# Recognition of a Porphyromonas A/B barrel protein by a minibinder

The target is a stress-response A/B barrel domain-containing protein from Porphyromonas.

Target sequence: MIRHIVMFKLKEELSERDLTDIISRAKTELEALVPKIDVLRDLKVYTNVNPKEEYHFSLIADLDKFEDVEVYALHPDHMAIVTGLIKPNLAKRACVDIVV

Starting minibinder: GGGSMSEKILEAMTIAATAIFELAKKNGLSQEEREDLAMDVGYDIYENSDEDDDEYYEYYLKAIEKAAKRVLELAEKKRKK

The two are predicted to dock like this:
């Protein structure tokens, strides 16, 4: 099984209220992908509790195999969330894919 | 079926993102680079498209051309190291 882990830093000009709102919406919308995307076994969004770190929140997705990561990433429902919510507010992204 | 302009834009974004992802993959870019480039072209199409704009196809082609050039630039930098 592959665990896809992504960390997101949002733009510095966003207020704390905007940050909280965007992360809450991202959690709701991204976690709702699980029943919509066949290769996606699970997806959870977590807020970073350490205010001194640059990344604001993370995503952890579980998939059967590494080839499924691109199927998930390029899925239209995922693309809609990325273009409509994440990308407009994103400053930095980091990703790792691990075997679990 | 006949979709709204939003559905046509979503389809266009997905096709372009897939094409750029595959181009980046064939040029040896990392998974993170492929995803970033694919999402960038999708966003360029989304941001610069208007449901009622007859020129949305020109924005689509320009976005793809820009993304493909970026793939080749990044691939060249990797070969120079």
């Amino acid at each position: 099984m592959i665990r896809h882990i992504v960390m997101f830093k949002l733009k510095e000009e966003l207020s704390e209220r905007d940050l909280t709102d965007i992360i809450s919406r991202a959690k709701t919308e991204l976690e709702a992908l699980v029943p919509k995307i066949d290769v996606l076994r699970d997806l959870k969004v977590y807020t970073n509790v350490n205010p001194k770190e640059e990344y604001h929140f993370s995503l952890i997705a579980d998939l059967d195999k590494f080839e499924d990561v691109e199927v998930y990433a390029l899925h239209p429902d995922h693309m809609a969330i990325v273009t409509g919510l994440i990308k407009p507010n994103l400053a930095k992204r980091a990703c790792v894919d691990i075997v679990v | 079926g006949g979709g709204s302009m939003s559905e046509k834009i979503l389809e266009a974004m997905t096709i372009a993102a897939t094409a750029i992802f595959e181009l980046a993959k064939k040029n040896g870019l990392s998974q993170e680079e492929r995803e970033d480039l694919a999402m960038d072209v999708g966003y360029d199409i989304y941001e610069n498209s208007d449901e009622d704009d007859d020129e949305y196809y020109e924005y689509y082609l320009k976005a793809i051309e820009k993304a493909a050039k970026r793939v080749l630039e990044l691939a060249e930098k990797k070969r120079k190291k």

Every structure and effect described here is predicted, and none comes from a measurement.

## The target's Glu70 and Arg93

The mutant p.Glu22His + p.Glu32Asn is predicted to improve binding over the starting design and becomes the parent sequence, on which further substitutions are made. In binder helix 1, Glu22 lies close to the like charge of target Glu70; histidine removes that pairing while making little contact itself. In helix 2, Glu32 only grazes target Arg93, Ala94 and Cys95, whereas Asn32 hydrogen-bonds to Arg93. Relief of repulsion, the new bond or both may account for the gain.

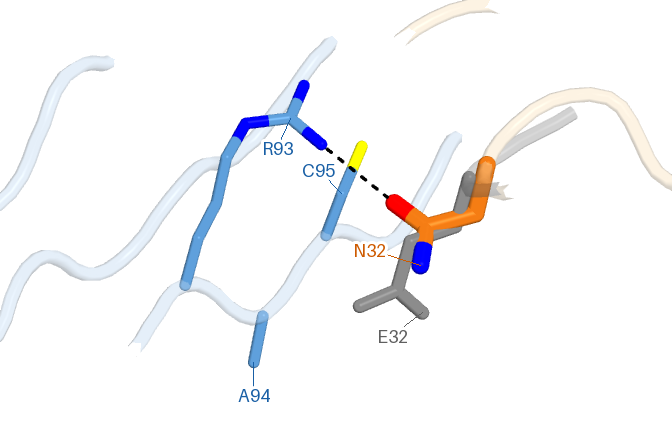
The substitution p.Glu32Asn beside target Arg93, Ala94 and Cys95, with the old side chain gray, the new one orange and target residues blue. The close-ups each come from a single predicted structure, whose polar contacts are dashed; the description keeps to bonds found in a majority of the models.

## The target surface from Ala73 to Thr83

Next, p.Leu10Phe + p.Ala38Tyr scores far below the parent sequence and is dropped. Phe10 in helix 1 keeps leucine's contacts with target Pro76 and Ala80. In helix 2, where Ala38 scarcely reaches the target, Tyr38 lies against Ala73, Leu74 and Met79 and hydrogen-bonds to the Ala73 backbone. However, binder Thr14 loses target Pro76, and binder Tyr43 and Tyr46 lose Thr83, suggesting that added bulk disturbs the fit elsewhere.

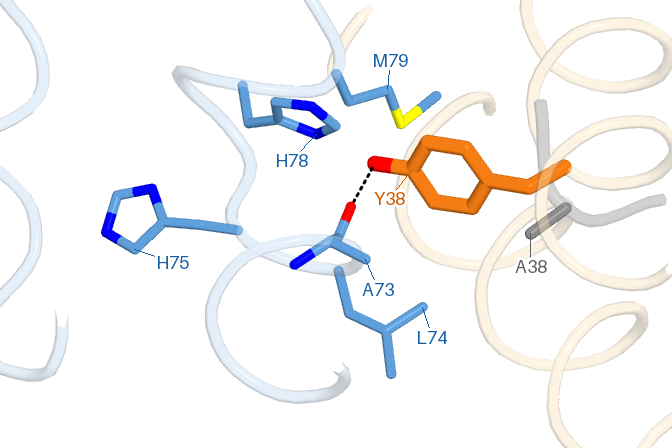
The substitution p.Ala38Tyr with target Ala73, Leu74, His75, His78 and Met79.

With p.Leu10Gly + p.Phe21Met, the predicted loss is large, and the parent sequence stands. No reliable bound arrangement emerges. Glycine removes the side chain that covers target Pro76 and Ala80 and may destabilize helix 1, while methionine replaces the ring that the same helix lays against target Glu70 and Leu74.

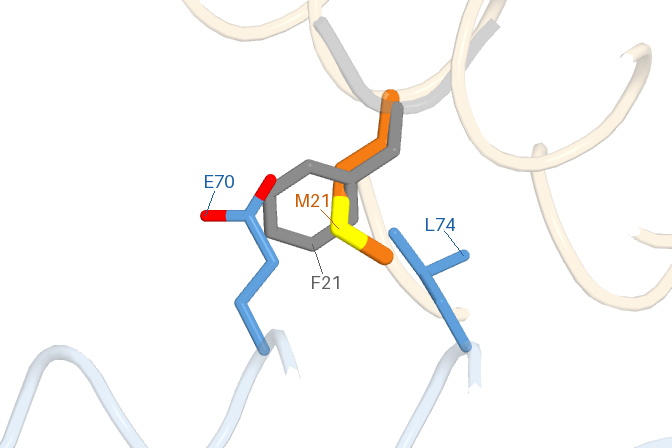
The substitution p.Phe21Met with target Glu70 and Leu74.

The mutant p.Thr14Val + p.Asp36Tyr outperforms the parent sequence in silico and replaces it. Val14 in helix 1 keeps threonine's contact with target Pro76 and adds Met79, a nonpolar setting suited to a methyl in place of a hydroxyl. In helix 2, Asp36 gives up a salt bridge to target Arg93, and Tyr36 instead rests on Leu90 and Arg93. Binder Asn32 gains a hydrogen bond to the Arg93 backbone, although binder Tyr46 loses Thr83 and Gly84. Better packing at either substituted site could explain the result.

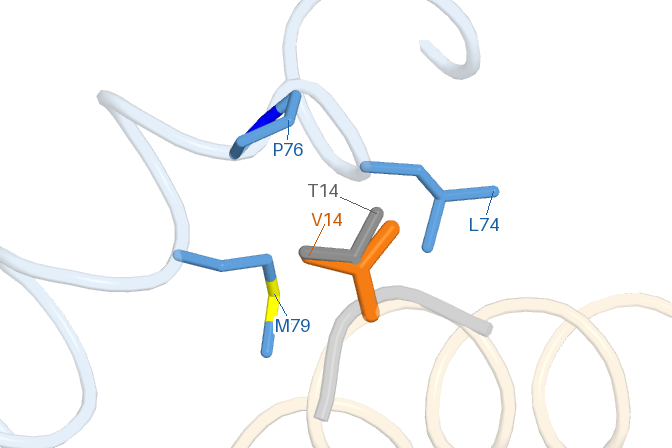
The substitution p.Thr14Val with target Leu74, Pro76 and Met79.

Predicted binding is essentially unchanged by p.Ala19Ile + p.Asp54Glu, which is not retained. Consistent with this, neither position 19 in helix 1 nor position 54 in helix 3 touches the target persistently, before or after.

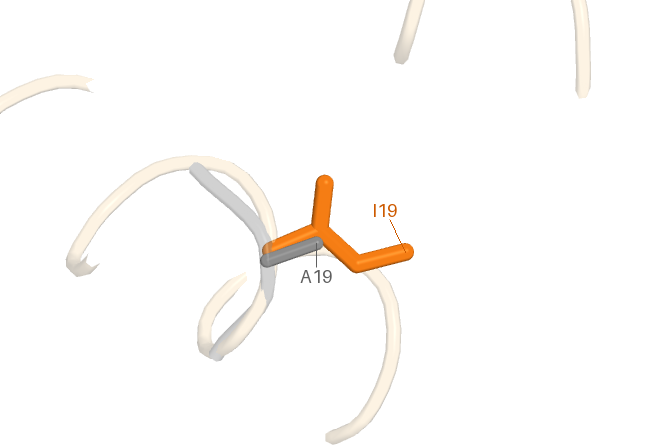
The substitution p.Ala19Ile, with no target residue near enough to draw.

A predicted gain follows from p.Met13Ile + p.Tyr56Leu, and both substitutions are carried forward. In helix 1, Met13 contacts target Thr83, whereas Ile13 joins binder Val14 and Ala17 around target Met79, plausibly tightening a hydrophobic cluster. Binder Tyr36 also gains a hydrogen bond to target Lys87, and binder Asp40 settles against that lysine. Position 56 in helix 3 makes no lasting target contact in either form, so any contribution is probably indirect.

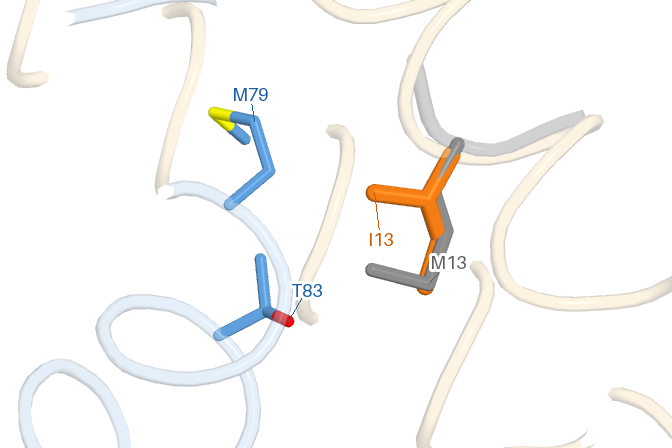
The substitution p.Met13Ile with target Met79 and Thr83.

## The target's Arg93 strand and Glu70 helix

The mutant p.Leu10Tyr + p.Asn32Asp + p.Tyr43Gln is predicted to impair binding severely and is set aside. Tyr10 keeps target Ala80 but loses Pro76. Asp32 forms a salt bridge with target Arg93, yet gives up asparagine's backbone hydrogen bond and its contact with Ala94; unlike an amide, a carboxylate cannot donate a hydrogen bond. In helix 2, Gln43 retains tyrosine's contacts with target Lys87 and Pro88 and bonds to Lys87, while binder Tyr36 loses its own bond to that lysine. The new polar contacts apparently do not offset the losses.

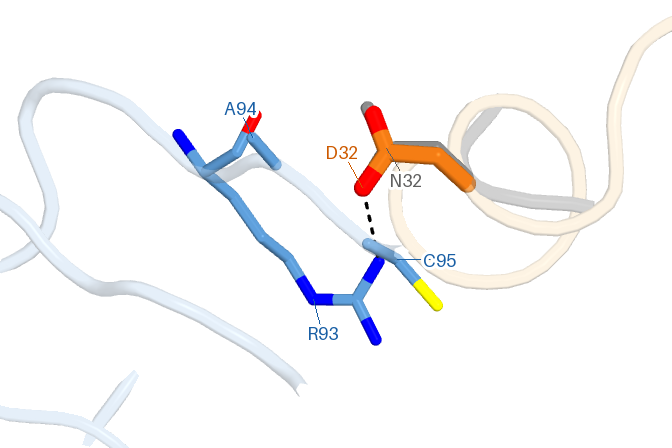
The substitution p.Asn32Asp with target Arg93, Ala94 and Cys95.

In silico, p.Lys25Arg + p.Tyr36Asn + p.Tyr57Glu underperforms the parent sequence, which is kept. Arg25 in helix 1 preserves the salt bridge to target Glu70, and position 57 in helix 3 remains outside the interface. Asn36 hydrogen-bonds to target Arg93 but lacks tyrosine's packing on Leu90 and Arg93 and its bond to Lys87. Binder Asn32 also loses its hold on the target backbone. Position 36 is thus the likeliest cause, though it is not changed alone.

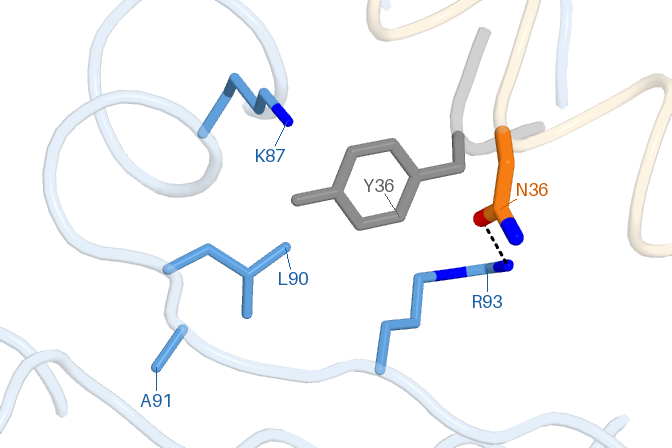
The substitution p.Tyr36Asn with target Lys87, Leu90, Ala91 and Arg93.

The mutant p.Phe21Tyr + p.Ile64Val + p.Arg70Ala scores above the parent sequence and takes its place. Tyr21 covers target Glu70 and Leu74 as phenylalanine does, and neighboring binder His22 now lies against Glu70. Binder positions 64 and 70, both in helix 3, have no sustained target contact before or after. These small differences do not clearly explain the gain.

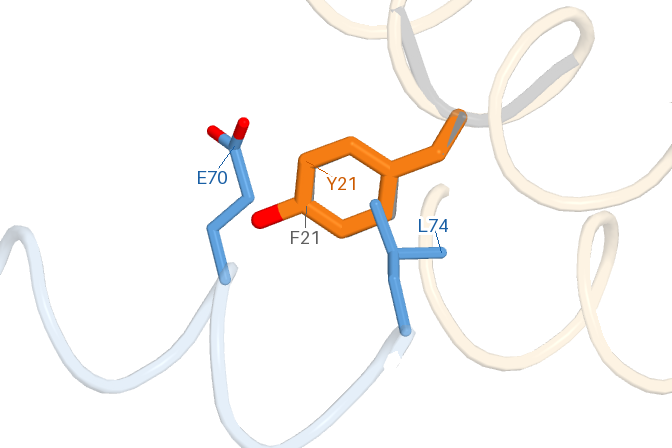
The substitution p.Phe21Tyr with target Glu70 and Leu74.

For p.Leu10Met + p.Asn32Gly, the result is a predicted loss, and neither substitution is kept. Met10 retains target Ala80 but exchanges Pro76 for Met79. Gly32 bonds to target Arg93 through its own backbone, but has no side chain to reach Ala94 and Cys95. Binder Gln31 also shifts from target Cys95 to Phe66, and binder Tyr36 loses Leu90 and Arg93, suggesting a looser seat for helix 2 along the strand.

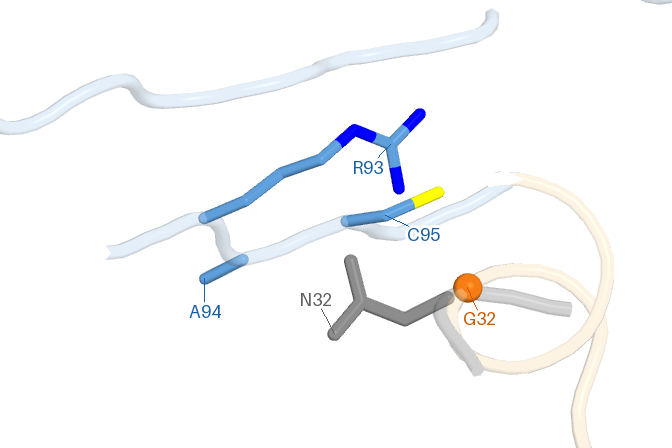
The substitution p.Asn32Gly with target Arg93, Ala94 and Cys95.

## The target surface from Ala80 to Leu90

The mutant p.Met5Arg + p.Tyr43Arg underperforms by a wide margin in silico and is discarded. Its position on the target is uncertain. In the parent sequence, Met5 in the N-terminal loop touches target Ala80, and Tyr43 lies on Lys87 and Pro88. Arginine brings charge to both packing sites and, at position 43, could repel target Lys87.

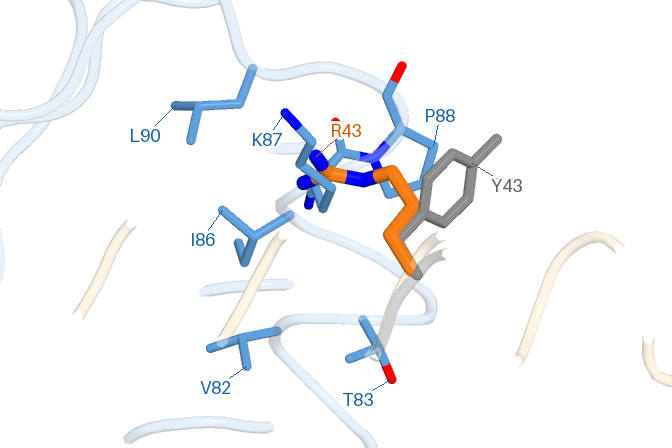
The substitution p.Tyr43Arg, overlaid on the parent sequence's pose, with target Val82, Thr83, Ile86, Lys87, Pro88 and Leu90.

A large predicted loss accompanies p.Gly42His + p.Tyr46Phe, leaving the parent sequence in place. The modelled complex is too uncertain to assign new contacts. Gly42 in helix 2 just brushes target Thr83, so there may be no room for histidine. Phe46 lacks only the hydroxyl of the tyrosine that meets target Gly84, but its share cannot be separated.

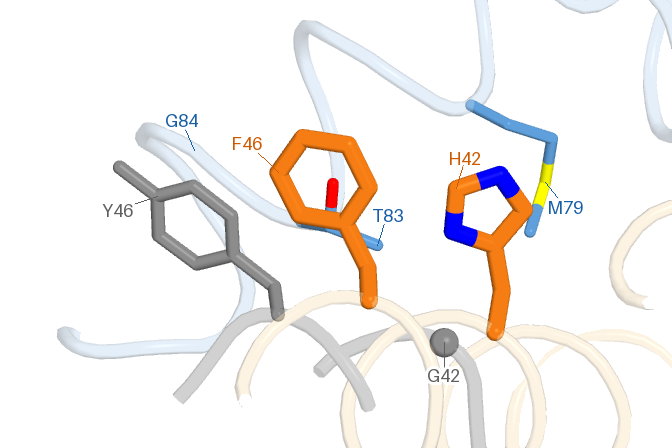
The substitutions p.Gly42His + p.Tyr46Phe with target Met79, Thr83 and Gly84.

The combination p.Leu10Asn + p.Tyr36Val + p.Asp40Ser scores below the parent sequence and is not adopted. Asn10 loses leucine's hold on target Pro76 and Ala80. Val36 still touches target Arg93 but reaches neither Leu90 nor Lys87, and Ser40 offers Lys87 a hydrogen bond in place of a salt bridge. Each site gives something up, so the cost may be shared.

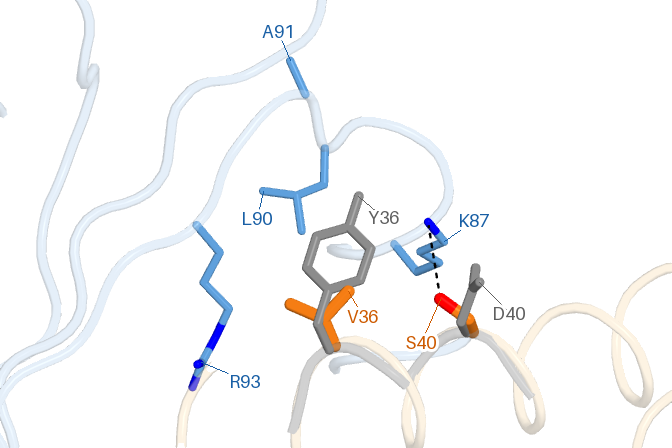
The substitutions p.Tyr36Val + p.Asp40Ser with target Lys87, Leu90, Ala91 and Arg93.

The mutant p.His22Tyr + p.Lys25Asn + p.Met39Arg is predicted to impair binding greatly and is rejected. It yields no dependable complex. In the parent sequence, His22 hydrogen-bonds to target Glu70 and Lys25 pairs with its charge, while Met39 in helix 2 sits among target Val82, Lys87 and Leu90. Replacing Glu70's polar partners could be costly, as could putting a positive charge in a largely nonpolar site beside a lysine.

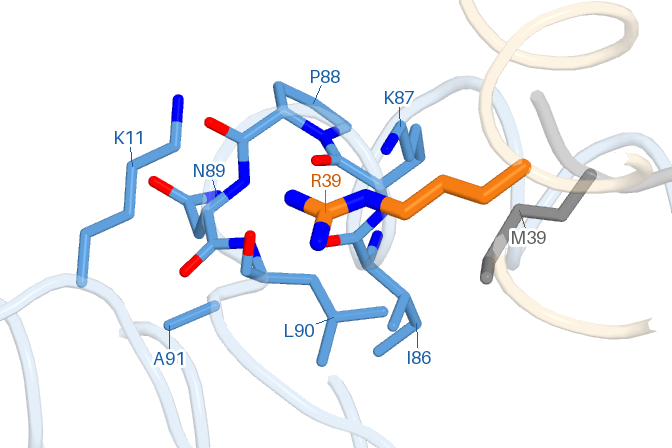
The substitution p.Met39Arg, overlaid on the parent sequence's pose, with target Lys11 and Ile86 through Ala91.

With p.Ile13Asp + p.Met39Ala, the binder scores far below the parent sequence, which stays. The mutant cannot be placed with confidence. Aspartate presumably suits target Met79 poorly, and alanine is probably too short to fill the space among target Val82, Lys87 and Leu90.

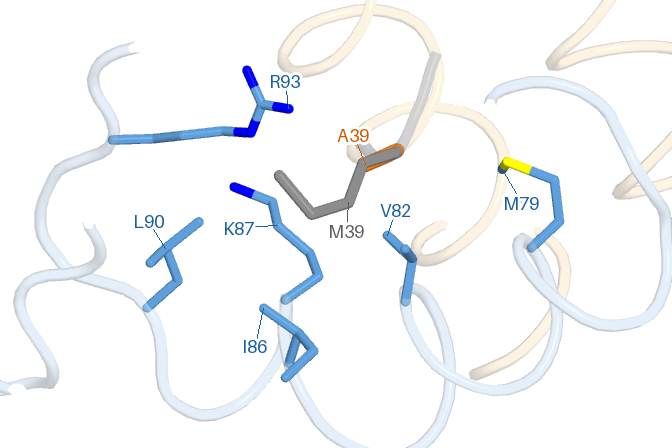
The substitution p.Met39Ala with target Met79, Val82, Ile86, Lys87, Leu90 and Arg93.

The mutant p.Met5Ala + p.Tyr36Gln brings a large predicted loss and is not carried forward. Neither new side chain engages the target steadily, so Met5's contact with target Ala80 and Tyr36's with Lys87, Leu90 and Arg93 disappear. The binder shifts, taking its Leu10 off target Pro76 and its His22 off Glu70. One or both of the replaced residues may help to set its orientation.

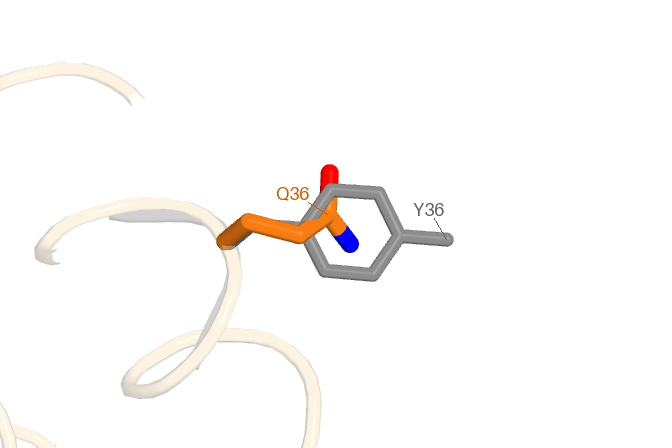
The substitution p.Tyr36Gln, with the earlier binder overlaid on the new pose and no target residue near enough to draw.

## The interface as a whole

The best design carries p.Met13Ile + p.Thr14Val + p.Phe21Tyr + p.Glu22His + p.Glu32Asn + p.Asp36Tyr + p.Tyr56Leu + p.Ile64Val + p.Arg70Ala. It far outperforms the starting design in silico, and its interface is modelled with confidence.

Final sequence: GGGSMSEKILEAIVIAATAIYHLAKKNGLSQNEREYLAMDVGYDIYENSDEDDDELYEYYLKAVEKAAKAVLELAEKKRKK

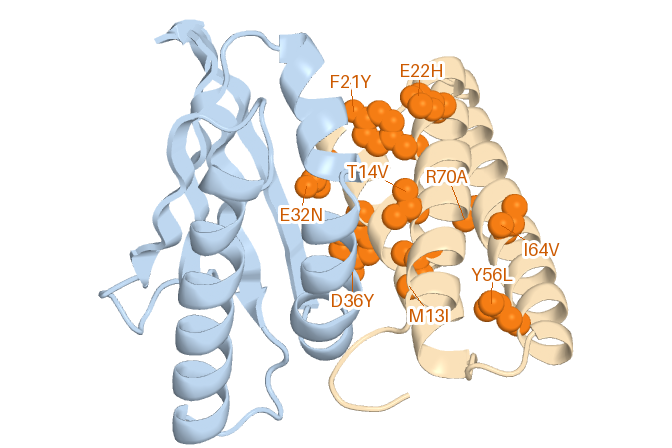
The final complex, with the target pale blue, the binder pale orange and side chains that differ from the start as orange spheres.

Because every mutant combines substitutions, preferences at single positions are inferences. On binder helix 1, the predictions favor aliphatic side chains (Leu10, Ile13, Val14 and Ala17) over target Pro76, Met79 and Ala80, with the loop's Met5 alongside. Target Glu70 is best served by an aromatic ring at binder position 21, which also covers target Leu74, a hydrogen-bonding partner at 22 and a positive charge at 25.

On helix 2, they favor Asn32 against the target strand from Arg93 to Cys95, Tyr36 spanning target Lys87, Leu90 and Arg93, and the long, nonpolar Met39 beside target Val82 and Leu90. Binder Tyr43 covers target Lys87 and Pro88. The binder's acidic Glu35 and Asp40 pair with target Arg93 and Lys87, respectively, although Glu35 is never varied.

The predictions argue against like charges facing target Glu70 or Lys87, charged residues at binder positions 13 and 39, bulky rings at 38 and 42, smaller side chains at 36, and the replacements tried for Leu10. Around target Arg93, they favor asparagine at binder position 32 and tyrosine at 36 over acids, even acids that form a salt bridge.